Side-chain changes in a minibinder against a HicB family antitoxin

The surface covered by this binder was a stretch of helices and neighboring strands on a type II toxin-antitoxin system HicB family antitoxin from Chitinophaga. It offered a hydrophobic patch, with arginines on one side and aspartates on the other. The 92-residue minibinder lay across it using its first two helices.

Target sequence, possibly one domain of the protein: MATVIGQAETGYYSGGRMHLRGILFRDERSCYHACIPSLDVSGYGASRQEAKQSLLVMMNCYFERAMRLGALEEDLRRRGWVTDPPVMYPPAFSHSDMQDVFDCIRSGTGIYNISCTIELPPAERMLT

Starting binder sequence: SKEFKEKKEAFKKFLKEKYREAQMSFAKALRKSEKNGNFDDEKIDRLLELMREIKPIMMAIESSDGEPDEEAIAKLFELIEEFFKIVAEVMQ

Structure prediction before any mutation:
Amino acid sequence: MATVIGQAETGYYSGGRMHLRGILFRDERSCYHACIPSLDVSGYGASRQEAKQSLLVMMNCYFERAMRLGALEEDLRRRGWVTDPPVMYPPAFSHSDMQDVFDCIRSGTGIYNISCTIELPPAERMLT
Amino acid sequence: SKEFKEKKEAFKKFLKEKYREAQMSFAKALRKSEKNGNFDDEKIDRLLELMREIKPIMMAIESSDGEPDEEAIAKLFELIEEFFKIVAEVMQ
């Protein structure tokens, strides 16, 4: 079993995988949003599944670019992450993050917890 | 005055809606790129950079109680305009 390194409430990195918690909600226009507040990335769609798939594309895009440019550690720290390899985990969700969600939600619509996992290279390669 | 505060709140709401619209359009552009099997790295990198530049300006405007910084607002709209132009190019 892979060792959980840098575990936090909102995510952790282990075994070449970044596991992040997020939220899913439906806005005033019945568009679904799947969000990872710790990265400020979101996916969107006409259904929960479409929004989650869109989110995965956005996450892959973010990590691939940040790693290619050698900027991942700096950008994550700017976002409040702990990045002391091999330890890497996101901050707790902020009040500001939740306020933005509440502003989008139709009356009576709930917020759903989601989890997203993305395959990443070993931490030493991510921090070039 | 009451009128000033109401206009300021309406403007902040408008900016939040624009930011969400930008995020949605970017997500749509990436899904199209994925389906086509063709990612334009230069344009996608620029879109990510623009989102990174836009967010702190919006947060500074949202947190301000005083007169809006007109230079910051002008920069924000310049960045948003470039963002949507690039999205349109990706979506073609």

All structures and changes in binding described here came from a computational model, not from experiment. Each variant was made from the parent sequence, meaning the best design up to that point, and compared with it.

The first variant was L48F, in binder helix 2, where the leucine rested against target C61 and R65. The change was predicted to stabilize the complex. The phenylalanine kept those neighbors and also reached target M58 and Y62, so the larger ring probably filled hydrophobic space that leucine had left open. Nearby, binder F39 came into contact with target C61. L48F was carried forward in the parent sequence.

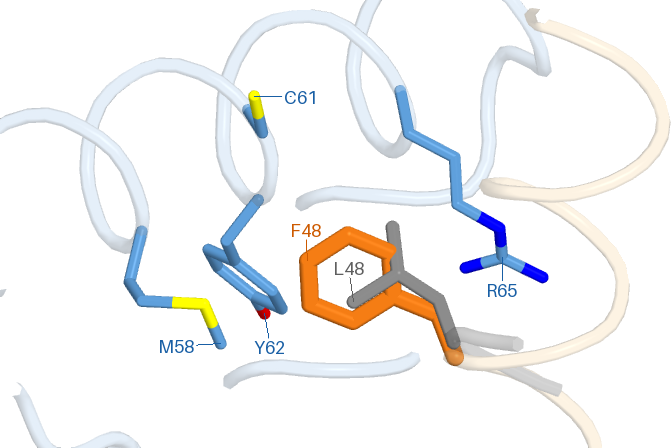
L48F with target M58, C61, Y62 and R65, showing the old side chain in gray, the new one in orange and target residues in blue. Only one of the repeated predictions is pictured each time, with dashes for its possible hydrogen bonds; some don't hold up in repeat predictions, and the text doesn't count them.

R20K, in helix 1, replaced an arginine that lay against target H33 and hydrogen-bonded to S42. It was predicted to be neutral and was not kept. The lysine gave up the hydrogen bond but touched target H33 and C104, which suggested that the bond to S42 was worth little.

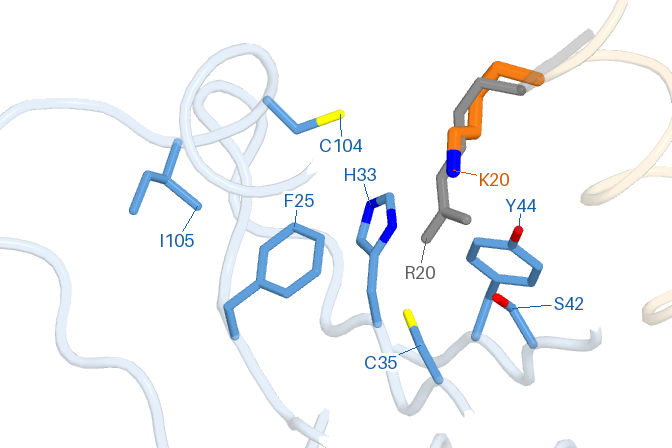
R20K with target residues including H33, S42 and C104.

In helix 2, R52 sat against target R78, one positive charge beside another. Changing it to phenylalanine, R52F, was predicted to leave stability about the same. The ring settled among target Y62, A66, L69, A71 and D75, but binder K55 now lay near the like charge of target R79, and binder F39 left C61. Gains and losses may have cancelled, and the arginine stayed.

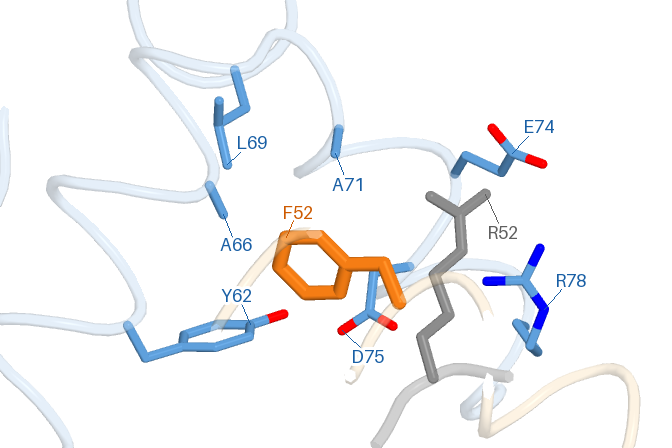
R52F with target residues including Y62, A66, L69, A71, D75 and R78.

F39Y added a hydroxyl to the binder loop residue that touched target C61. The predicted effect was neutral. Tyrosine made the same contact, so the shared ring apparently did the work and the hydroxyl added nothing worth keeping.

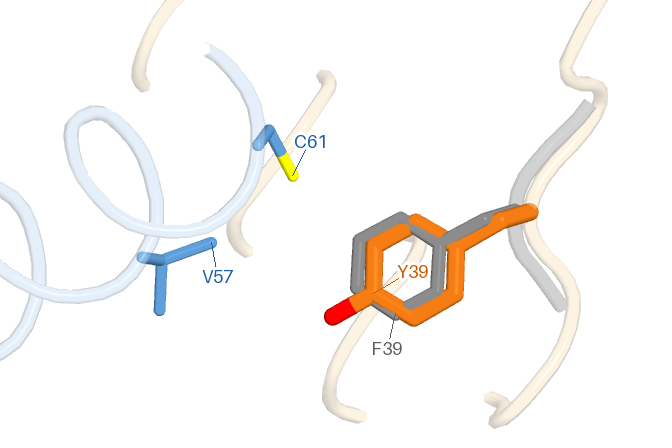
F39Y with target V57 and C61.

E34Y/D41W exchanged two acids for aromatics. E34, in helix 1, touched target V57, while D41, in helix 2, lay against target R68 and close to the like charge of E64. The pair was predicted to be deleterious and was dropped. Y34 still met V57, and W41 spread over target E64, R65 and R68. Farther away, the salt bridge from binder K16 to target D100 and the hydrogen bond from binder Y19 to target D40 disappeared. The added bulk may have unsettled these polar anchors, though neither change could be blamed alone.

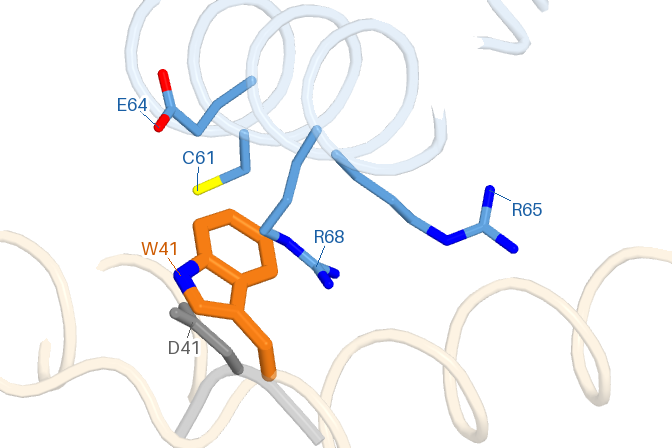
D41W with target C61, E64, R65 and R68.

Y19A/F26V shortened two aromatics in helix 1: Y19, which leaned on target D40 and hydrogen-bonded to it, and F26, which lay on target M58. This variant was predicted to destabilize the complex. A19 had no lasting contact with the target, although V26 still reached M58. Binder Q23 also lost its hydrogen bond to D40, finding the backbone of target S42 instead. A looser hold on D40, thinner cover over M58, or both could account for the result.

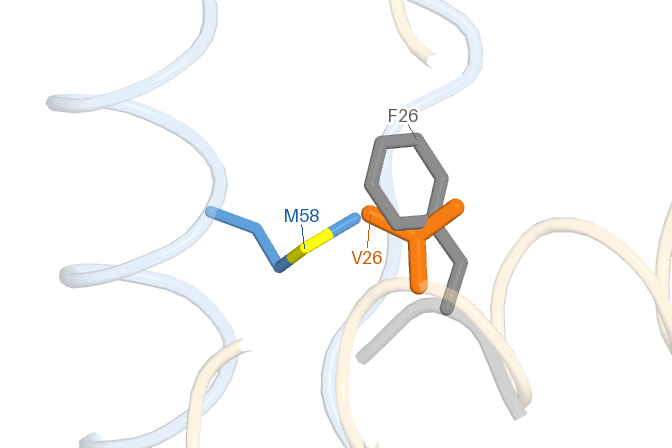
F26V with target M58.

D45, in helix 2, rested on target R65 and formed salt bridges with both R65 and R68. Its change to proline, D45P, was predicted to be strongly deleterious, and the model could not place the binder reliably. There were thus no new contacts to read, but proline removes the charge and lacks the backbone NH that a helix normally uses, and either could have mattered.

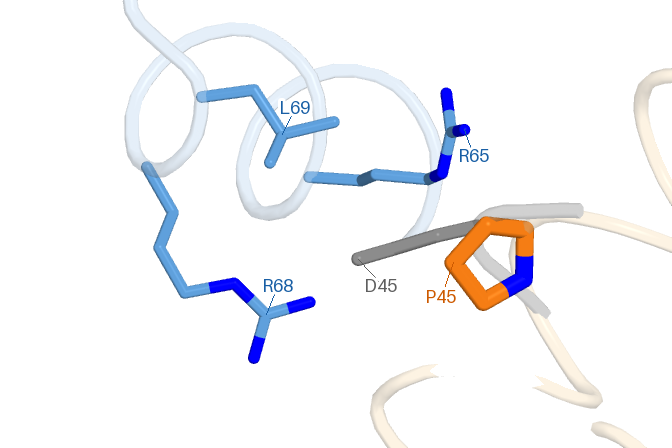
D45P with target R65, R68 and L69.

D45M put a flexible, helix-compatible side chain in place of the same aspartate between target R65 and R68. A large destabilization was predicted. The binder shifted, with methionine lying against target Y62, R65, A66 and L69, while binder K16 and Y19 lost their bonds to target D100 and D40. Since methionine suits a helix, the missing negative charge was the likelier cause, and hydrophobic contact did not make up for it.

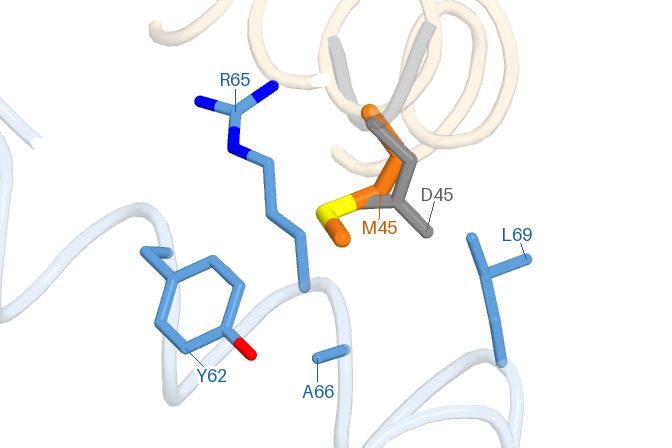
D45M with target Y62, R65, A66 and L69, the old binder laid onto the new pose.

F26Y/F48I altered two rings on the hydrophobic patch, F26 over target M58 and F48 against M58, C61, Y62 and R65. Together they were predicted to destabilize the complex severely, and no trustworthy arrangement emerged. A hydroxyl at 26 might have been awkward to bury, and a branched isoleucine at 48 might have covered too little, but their shares could not be separated.

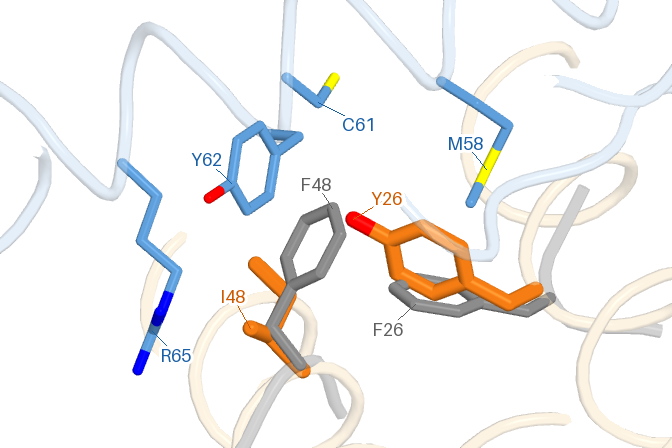
F48I and F26Y with target M58, C61, Y62 and R65, the variant laid onto the earlier design's pose.

L30T changed the helix 1 leucine that sat on target M58 and C61. It was predicted to be highly deleterious. Threonine touched the same residues, and binder Q23 lost a hydrogen bond to target D40, so the contacts alone hardly explained the size of the effect. Presumably a short, polar side chain, also less comfortable in a helix, sealed this greasy spot poorly.

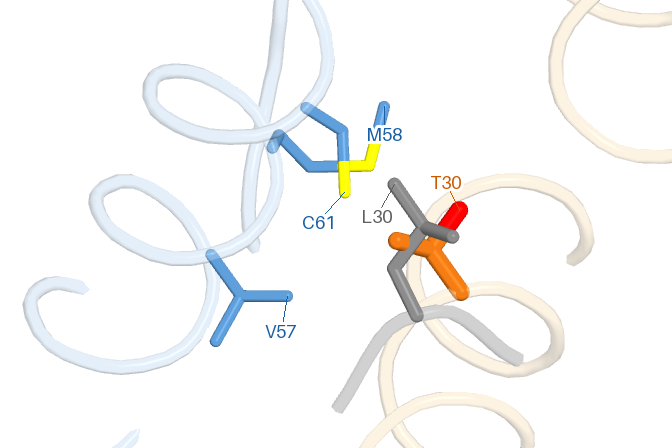
L30T with target V57, M58 and C61.

E49D shortened a helix 2 acid that was salt-bridged to target R65. No real change in stability was predicted. Aspartate kept the bridge, suggesting that the exact reach of this side chain was unimportant, and the parent sequence retained its glutamate.

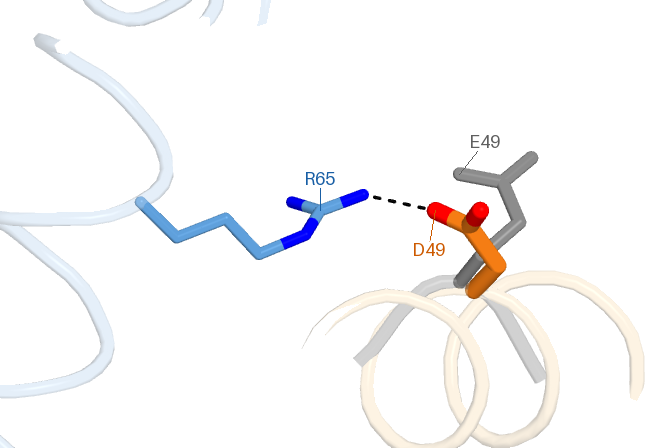
E49D with target R65.

R20I removed the charge from the helix 1 position that met target H33 and S42. The change was predicted to be neutral and was not adopted. Isoleucine turned to target V101 and I105 instead. With arginine, lysine and isoleucine faring alike, position 20 seemed able to trade one modest set of contacts for another.

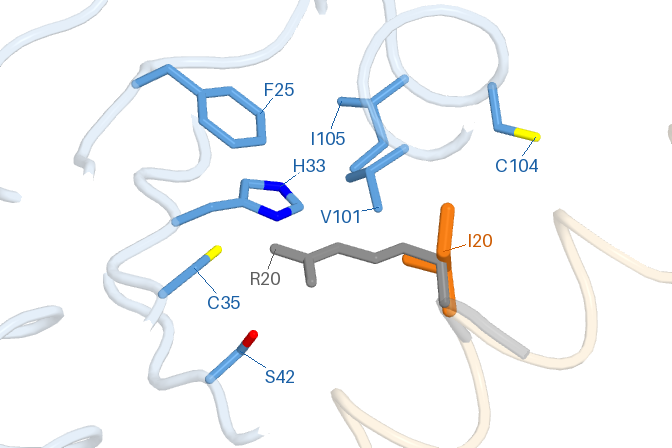
R20I with target residues including H33, S42, V101 and I105.

F48Y/E49T changed adjacent residues in helix 2, the ring set against target M58, C61, Y62 and R65 and the acid paired with R65. The variant was predicted to be strongly destabilizing, with the binder's position left uncertain. Burying a hydroxyl in the patch and removing a partner for R65 were both plausible costs, and neither was tested alone.

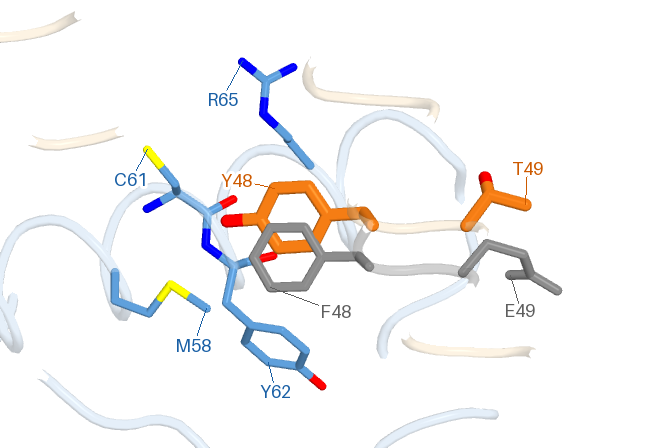
F48Y and E49T with target M58, C61, Y62 and R65.

In E34T/F48S, small hydroxyl-bearing residues replaced the glutamate beside target V57 and the phenylalanine on target M58, C61, Y62 and R65. The prediction was a severe loss of stability, and the model settled on no dependable complex. Serine could not have filled the space the ring occupied, making F48S the natural suspect, although E34T may have contributed.

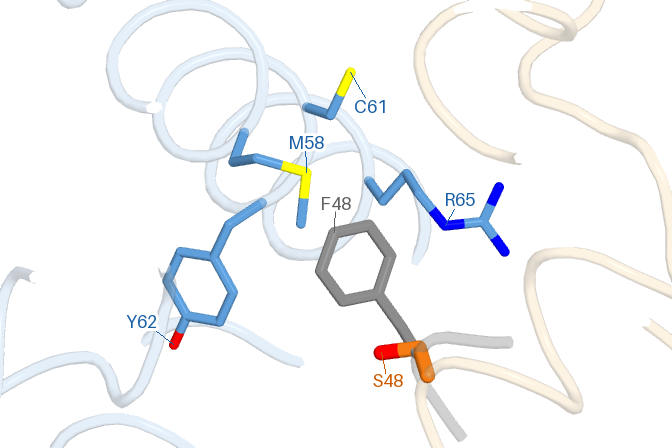
F48S with target M58, C61, Y62 and R65.

D45I placed a branched hydrophobe where the aspartate bridged target R65 and R68. It was predicted to destabilize the complex greatly and gave no reliable binding geometry. Proline, methionine and isoleucine differ widely in shape but all lack a charge, which strengthened the inference that this site needed a carboxylate.

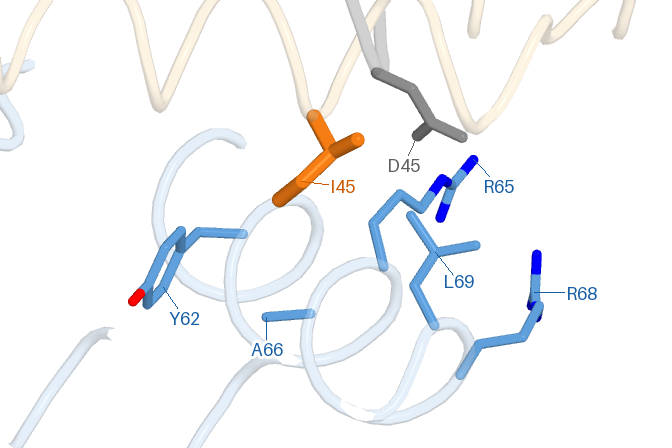
D45I with target Y62, R65, A66, R68 and L69.

At the acidic side of the site, K16 in helix 1 formed a salt bridge with target D100 and touched C104. K16L was predicted to be very deleterious, and the binder could not be positioned with confidence. Leucine might have suited the cysteine, but it could not pair with target D100 or nearby D103, so the positive charge was probably what counted.

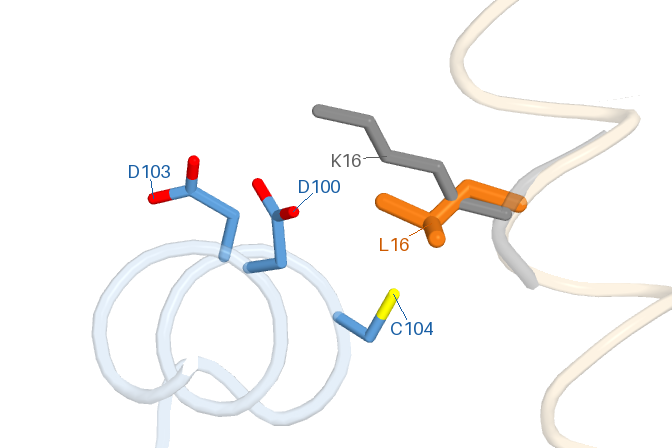
K16L with target D100, D103 and C104, the variant laid onto the earlier design's pose.

L30K/E49D combined a change to the leucine on target M58 and C61 with a change to the glutamate paired with target R65. The two were predicted to be heavily destabilizing, and no credible placement was found. Because E49D alone had been predicted to be neutral, the lysine was the likely cause. As with threonine, a polar group seemed ill suited to the hydrophobic surface under position 30.

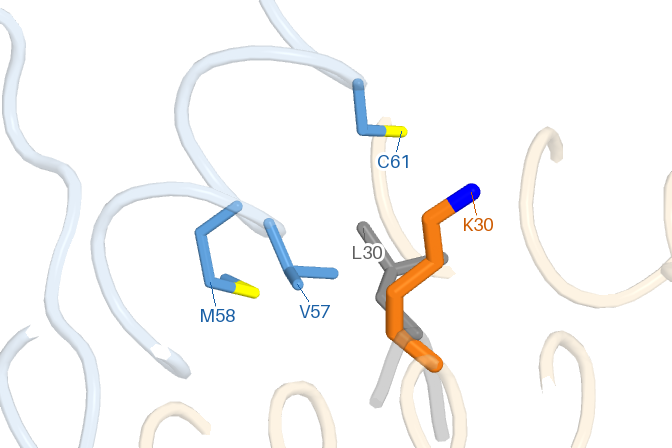
L30K with target V57, M58 and C61.

R52W put the largest aromatic side chain in place of the arginine beside target R78. Its effect was predicted to be neutral, so it was set aside. Tryptophan lay among target Y62, A66, L69, A71 and D75, as phenylalanine had, and added a hydrogen bond to D75. The contacts did not explain why neither ring helped, but more contact at this position evidently did not guarantee a predicted gain.

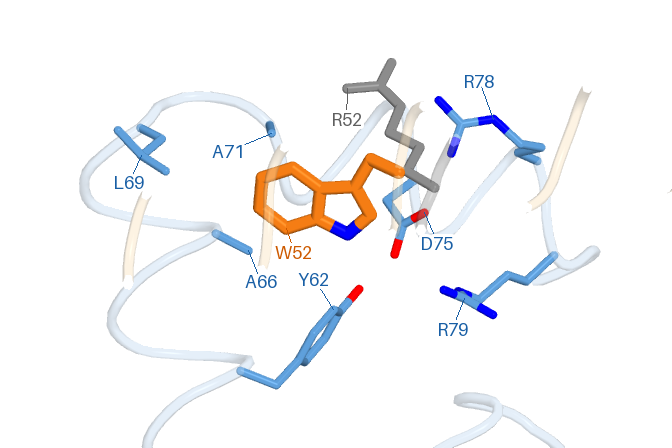
R52W with target Y62, A66, L69, A71, D75, R78 and R79.

K16R/Q23K changed two polar residues in helix 1. K16 bridged to target D100 and touched C104, and Q23 hydrogen-bonded to the side chain and backbone of target D40. The pair was predicted to be beneficial and became the parent sequence. R16 lay along target Q99 and formed a salt bridge with D103, while K23 formed one with D40. Binder R20 took over the pairing with target D100 and the contact with C104, and binder K13 came against D103. Fuller charge matching across the aspartates was the likely reason, though neither change could be credited separately.

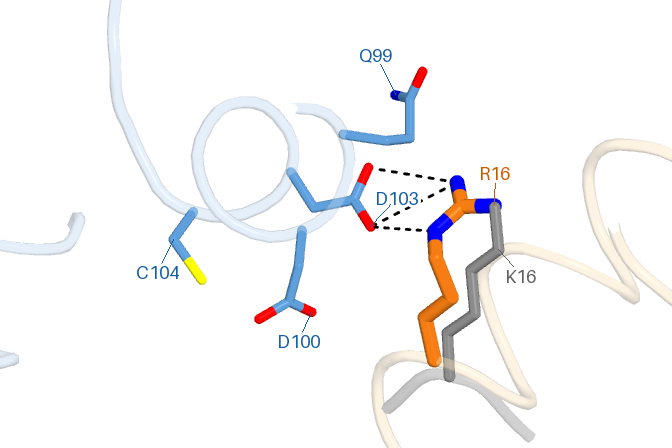
K16R with target Q99, D100, D103 and C104.

The best design overall carried K16R/Q23K/L48F. It was predicted to form a far more stable complex than the starting binder, and its interface was modelled with confidence.

Final binder sequence: SKEFKEKKEAFKKFLREKYREAKMSFAKALRKSEKNGNFDDEKIDRLFELMREIKPIMMAIESSDGEPDEEAIAKLFELIEEFFKIVAEVMQ

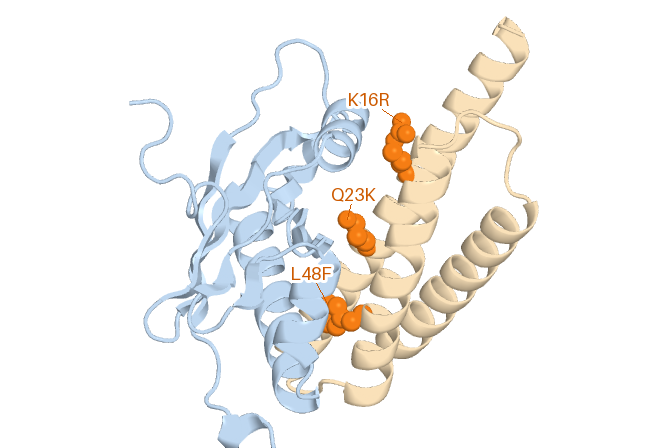
The whole final complex, with the target in pale blue, the binder in pale orange and the side chains that differ from the start as orange spheres.

Taken together, the predictions favored a hydrophobic center flanked by matched charges. At the center, target M58, C61 and Y62 were best served by phenylalanine at binder position 48 and leucine at 30, with phenylalanine at 26 alongside. Polar replacements at 30 were strongly disfavored, as was every variant that replaced F48, although each of those carried a second change.

On the basic side, the predictions favored aspartate at binder position 45 facing target R65 and R68, with either acid at 49. On the acidic side, they favored a positive residue at binder position 16 for target D100 and D103, most of all arginine combined with lysine at 23, which joined binder Y19 and K55 around target D40. Binder positions 20, 39 and 52 tolerated the changes tried without predicted gain. The things to avoid, by these predictions, were trading the charges at 16 or 45 for hydrophobic side chains, putting polar groups on the central patch, shrinking 19 and 26 together, and adding aromatic bulk at 34 and 41 together.